Researcher: The target is a DNA-binding MerR transcriptional regulator from Actinomycetes: MSGLMQIGEVVERVGYSFRTIRYYDEMGLVSPTQRTPGGFRLYTEMDVYRLLVLKRMKPLDFSLDEMRELLSVLDALDGRIPSATPREQLFAKLDEFRQAADARVEKLRDRLMMAEEFAQRLRDEAEGRTDGGSPAPEPPVRETV

The starting minibinder is: RTAEELIEEMGYAREQMYYTARSIANGDGDGFSDAPAEDDEPFYAELRQQLVETRAELIEVLQ

In silico complex, binder last:
Amino acid sequence: MSGLMQIGEVVERVGYSFRTIRYYDEMGLVSPTQRTPGGFRLYTEMDVYRLLVLKRMKPLDFSLDEMRELLSVLDALDGRIPSATPREQLFAKLDEFRQAADARVEKLRDRLMMAEEFAQRLRDEAEGRTDGGSPAPEPPVRETV
Amino acid sequence: RTAEELIEEMGYAREQMYYTARSIANGDGDGFSDAPAEDDEPFYAELRQQLVETRAELIEVLQ
Repeated sequence: MSGLMQIGEVVERVGYSFRTIRYYDEMGLVSPTQRTPGGFRLYTEMDVYRLLVLKRMKPLDFSLDEMRELLSVLDALDGRIPSATPREQLFAKLDEFRQAADARVEKLRDRLMMAEEFAQRLRDEAEGRTDGGSPAPEPPVRETV
Repeated sequence: RTAEELIEEMGYAREQMYYTARSIANGDGDGFSDAPAEDDEPFYAELRQQLVETRAELIEVLQ
């Protein structure tokens, strides 16, 4: 009872829909720590933490399997599951995830830059057409609005 | 189960129905689209049935 959250608080704190939270429970990725006698999900602060880890991983295109692996590494490091893997190797795996995340952040930054440049080019082309002036000596390859 | 426990369980059911209906209405537009949307309607129906059954049990306890 104490320290347990119902689904409404979890949704509002994490920003996931109940559909997504329910799906991750069904996949065994993040399961509620307890259920009421009627079977209703109750979550702890740790369960919310796990959901927040996944929320940060999803925009970086990590797969469900990669999400599962990172959560397992974190659980092992925190002693929540038994692990035969030495702690040094668990930290090395965590660092692999950090490096992968850094690389994916850089890819997103590059994509954002390209998207912004394209959007600006379209605005420039629209302005060039709407001022009614003489066309440039060689119009852009892209069709005008 | 006591009347208090049954009333609490009905509260849980109503809250989950609210958030399931919200998922149906809004979709999963935050980029977390791994979850199948078609499961919401059957799940809502399960919650509604559970609410009906819990209410019936409460009525029996209060008699």

Where do they meet?

Modeller: Two binder helices and their connecting loop cover a site that includes the target's aromatic F18, Y23 and F40 and its basic R19 and R22. All structures and outcomes here are computed, not measured. Each trial modifies the template, the best design so far.

Researcher: What does Y12V do in the first helix?

Modeller: It is predicted to be harmful. Tyrosine lies against target Q6, T36, F40 and L42. Valine keeps the other contacts but loses L42, probably for lack of reach.

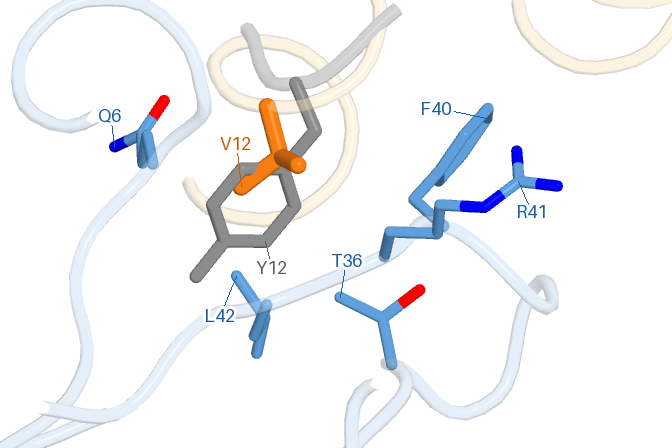
Y12V beside target Q6, T36, F40 and L42, with the old side chain gray, the new orange and target residues blue. Dashes in these pictures mark polar contacts in a single prediction; the text follows the consensus of the predictions, so the two can differ.

Researcher: And S23D, further along that helix?

Modeller: Predicted affinity rises, making this the template. Aspartate keeps serine's backbone hydrogen bond to target R19 and adds bonds to the backbone of target F18 and R19. These begin a helix, where exposed amides should welcome a carboxylate. Binder D30 also gains a bond to target S17, though other loop contacts disappear.

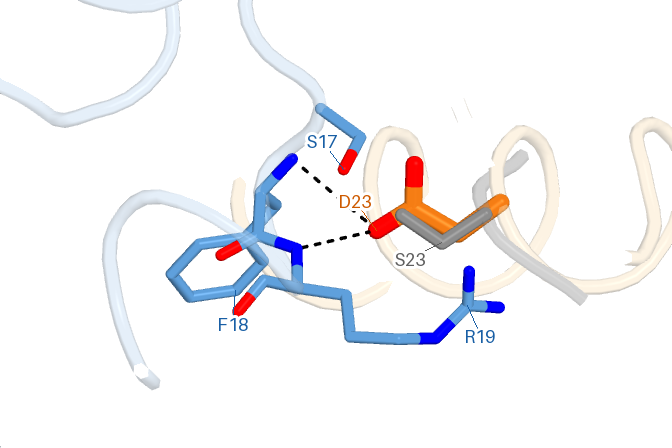
S23D with target S17, F18 and R19.

Researcher: What about D28A in the loop?

Modeller: It is predicted to be harmless but no better, so the template stays. Either residue only grazes target R19, suggesting this side chain contributes little.

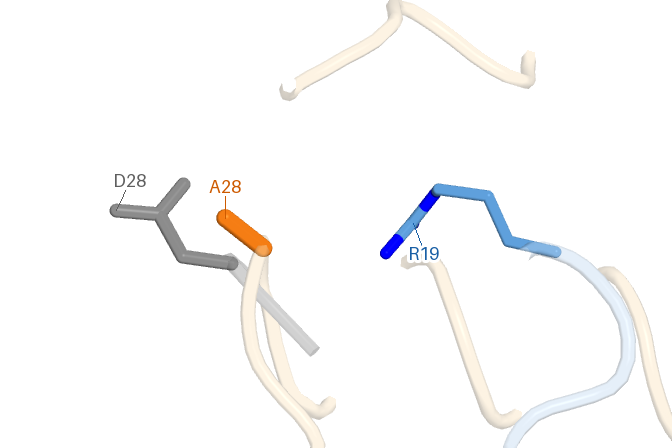
D28A near target R19.

Researcher: How does G27P+D39G fare?

Modeller: It scores above the template and replaces it. In the loop, P27 loses glycine's backbone bond to target R19, but binder N26 gains one, and binder F32 and S33 engage target Y24 and Y23. Position 39, in the second helix, has little contact either way. Proline may stiffen the loop, though neither substitution is tested alone.

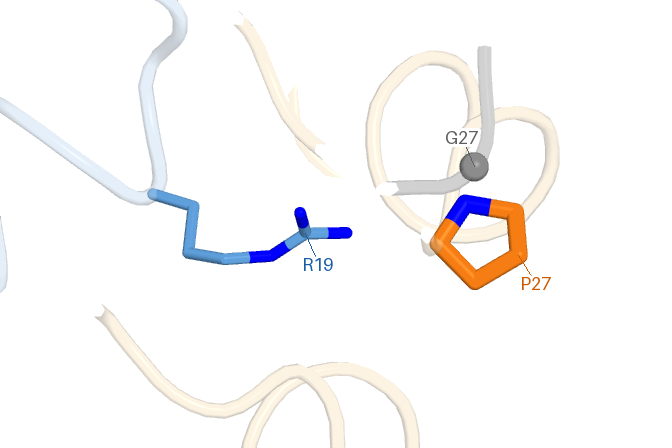
G27P near target R19.

Researcher: And Y12V+A37L, one in each helix?

Modeller: Predicted affinity falls. L37 rests on target R19, which alanine only brushed, but V12 loses tyrosine's contact with target T36. Since Y12V is unfavorable alone, it is the likelier cause.

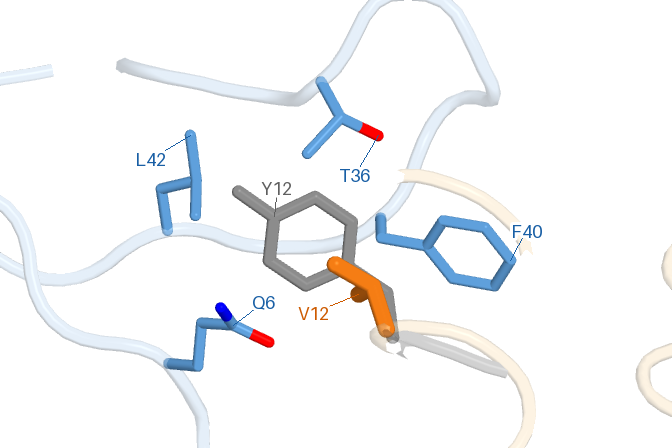
Y12V among target Q6, T36, F40 and L42.

Researcher: What happens with D23E?

Modeller: It scores below the template. Glutamate still bonds to the backbone of target F18 and R19, but binder positions 23 and 26 lose their own backbone bonds to R19. The extra methylene may displace the binder's main chain.

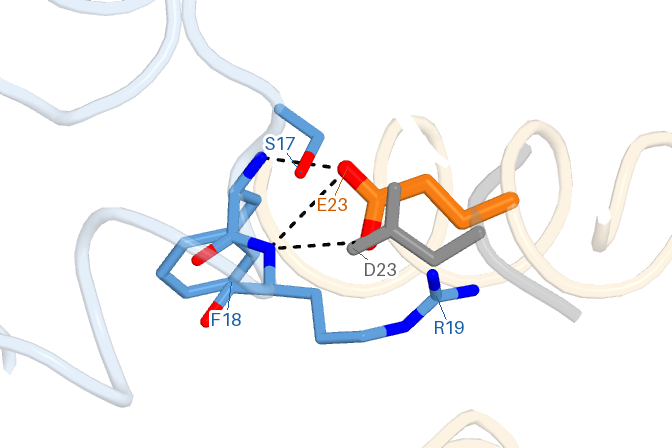
D23E with target S17, F18 and R19.

Researcher: What about E9D+N26I?

Modeller: This pair is predicted to be harmful. In the first helix, E9 hydrogen-bonds to target T36 and the G38 backbone, whereas the shorter aspartate only retains contact with target F40. In the loop, I26 loses the backbone bond to target R19. Either loss could matter.

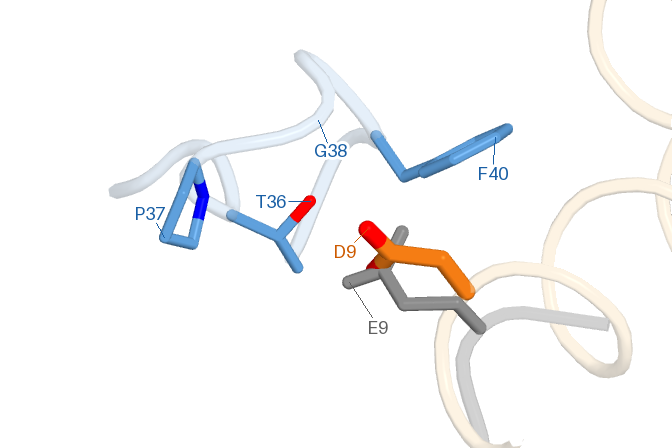
E9D beside target T36, P37, G38 and F40.

Researcher: And Y12T+D23E+D30S?

Modeller: Predicted affinity falls sharply, and no reliable pose emerges. The substitutions alter Y12's packing, D23's backbone recognition and D30's hydrogen bonds to target S17 and T20 all at once, so blame cannot be assigned.

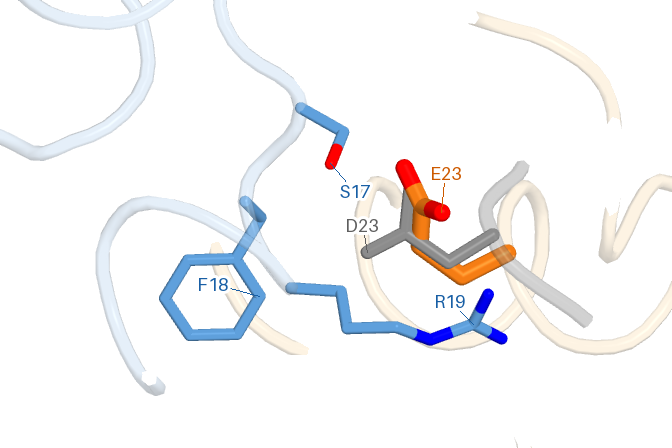
D23E alongside target S17, F18 and R19.

Researcher: How does Y12F+Q16K+D40L compare?

Modeller: It scores far below the template, with placement too uncertain to read new contacts. Leucine cannot form D40's salt bridges from the second helix to target R19 and R22. Lysine puts positive charge where Q16 meets target I7, F18 and F40, and phenylalanine removes Y12's hydroxyl. Any of these may contribute.

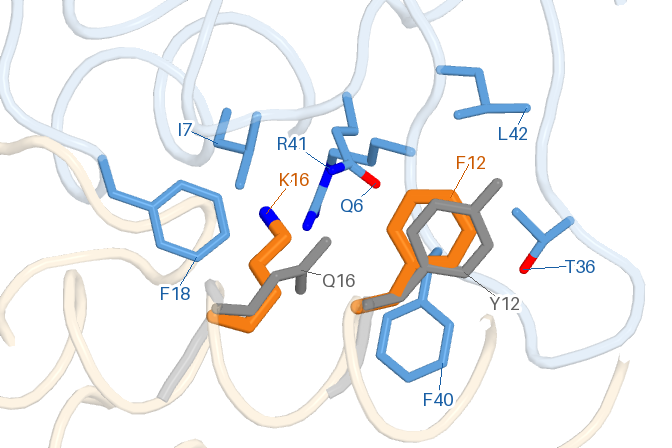
Y12F+Q16K laid onto the earlier pose, near target Q6, I7, F18, F40 and R41.

Researcher: What about Q16E+P36L+A37Q?

Modeller: The combination is predicted to be helpful and becomes the template. E16 stays against target F18 and F40, leaves I7 and gains a hydrogen bond to the target's R41 backbone. In the second helix, L36 keeps proline's contact with target Y23, and both L36 and Q37 settle against target R19. Better bonding and packing are both plausible, but the credit cannot be divided.

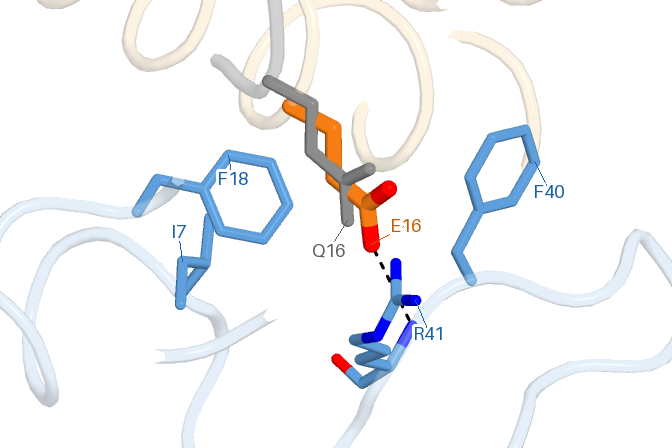
Q16E among target I7, F18, F40 and R41.

Researcher: And E9T+D23V+F43W?

Modeller: Predicted affinity falls steeply, leaving no dependable pose. Threonine probably cannot reach E9's partners, target T36 and G38, and valine lacks D23's hydrogen-bonding side chain. Tryptophan may crowd the spot where the second helix's F43 meets target F18 and R22.

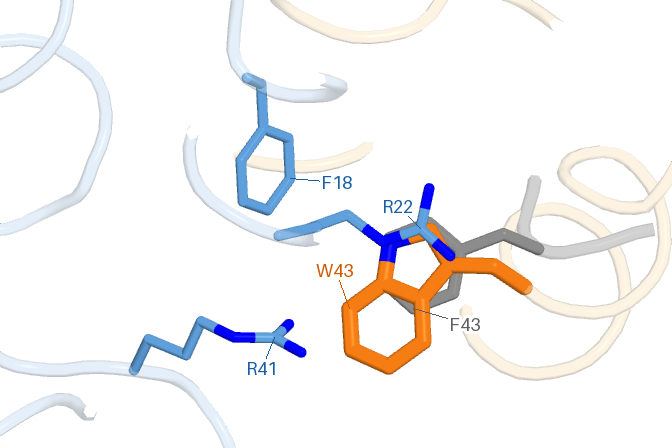
F43W laid onto the earlier pose, beside target F18, R22 and R41.

Researcher: What does E16D do alone?

Modeller: It is predicted to be very harmful. The binder cannot be placed with confidence, but the charge is unchanged, so length seems decisive. Aspartate is probably too short to lie across target F18 and F40 while reaching the R41 backbone.

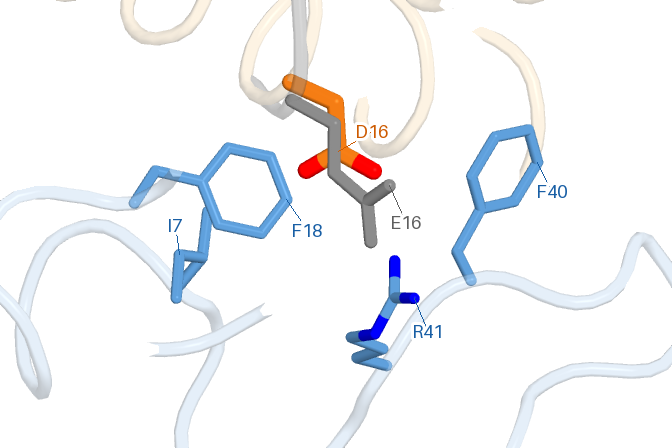
E16D laid onto the earlier pose, among target I7, F18, F40 and R41.

Researcher: How does D23E fare on the current template?

Modeller: It scores far below it. Glutamate gains a salt bridge to target R19 but gives up the bonds to the F18 and R19 backbone, and binder R22 loses its salt bridge to target E12. Both trials of D23E alone suggest that fit matters here beyond charge.

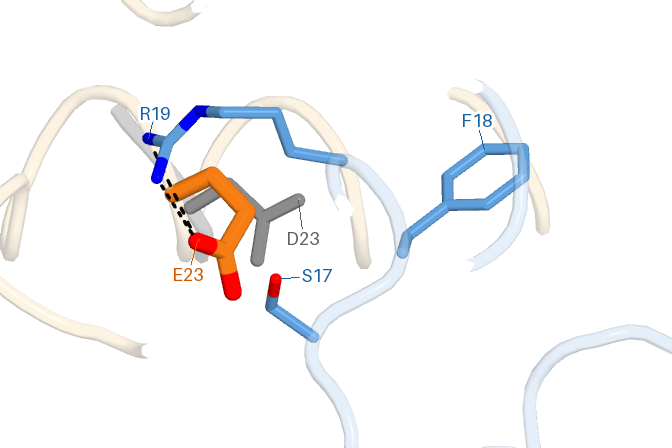
D23E next to target S17, F18 and R19.

Researcher: And A13L in the first helix?

Modeller: Predicted affinity falls. Both residues touch target F40, but with leucine, binder E9 loses its bonds to target T36 and G38, and binder E16 its bond to target R41. The added bulk may wedge the helix away.

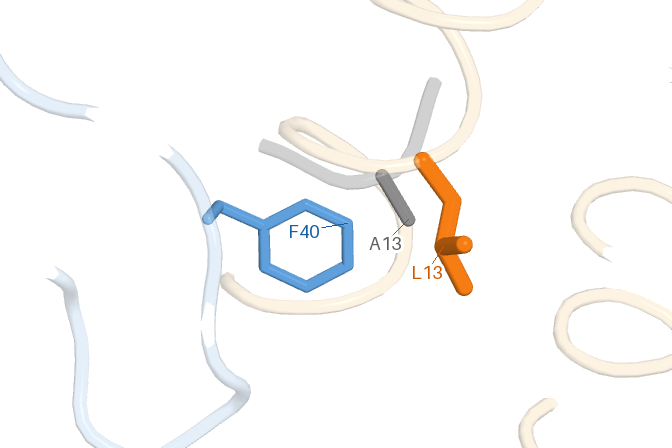
A13L beside target F40.

Researcher: What about D30Y+Q37W?

Modeller: Together they are predicted to be very harmful. Tyrosine abandons D30's hydrogen bonds to target S17 and T20 and finds no stable partner, while binder F32 leaves target T20, Y23 and Y24. W37 still meets target R19, as glutamine does, so a disrupted loop is the likelier explanation.

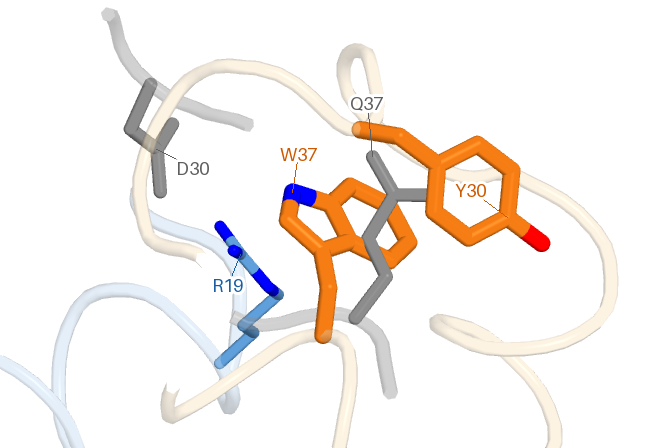
D30Y+Q37W near target R19, with the old binder laid onto the new pose.

Researcher: And G11N+P27Y+D28S?

Modeller: It scores below the template. Before and after, position 11 only skims target Q6, and position 27 target R19. S28 gains a backbone bond to R19, and binder E16 a salt bridge to target R41, so the contacts do not explain the drop.

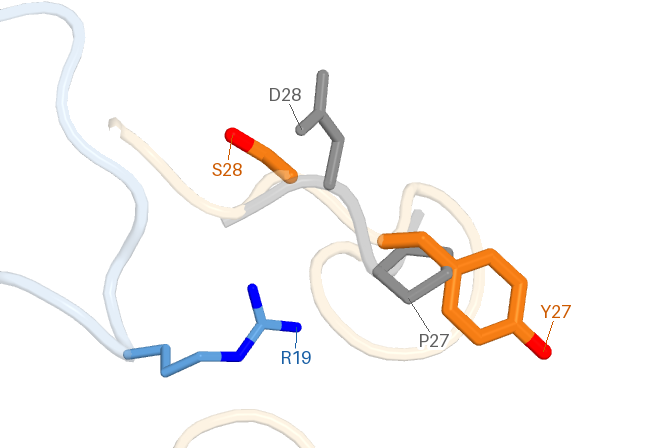
P27Y+D28S near target R19.

Researcher: Which design is best overall?

Modeller: The one carrying Q16E+S23D+G27P+P36L+A37Q+D39G, which scores far above the start and has a confidently predicted interface: RTAEELIEEMGYAREEMYYTARDIANPDGDGFSDALQEGDEPFYAELRQQLVETRAELIEVLQ

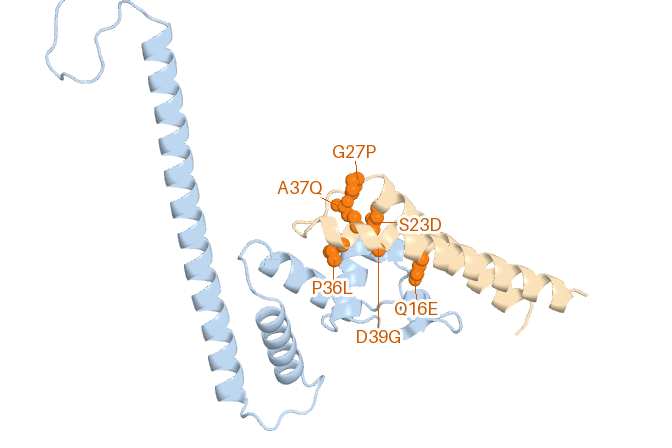
The final complex, with the target pale blue, the binder pale orange and side chains that differ from the start as orange spheres.

Researcher: What does this target want from a binder?

Modeller: The predictions favor acidic side chains sized to reach its backbone: aspartate at binder position 23 for target F18 and R19, and glutamate at 16 for target R41. Combined substitutions also suggest keeping D30 for target S17 and T20, E9 for target T36 and G38, and D40 for salt bridges to target R19 and R22.

Around target F40, they favor a large aromatic at binder position 12 and a small residue at 13. In the modelled complex, binder Y19 and F43 cover target F18, while binder F32 and L36 cover target Y23, though none is tested alone. The changes to avoid are lengthening D23, shortening E16, shrinking Y12, enlarging A13 and, probably, removing the loop's D30 anchor.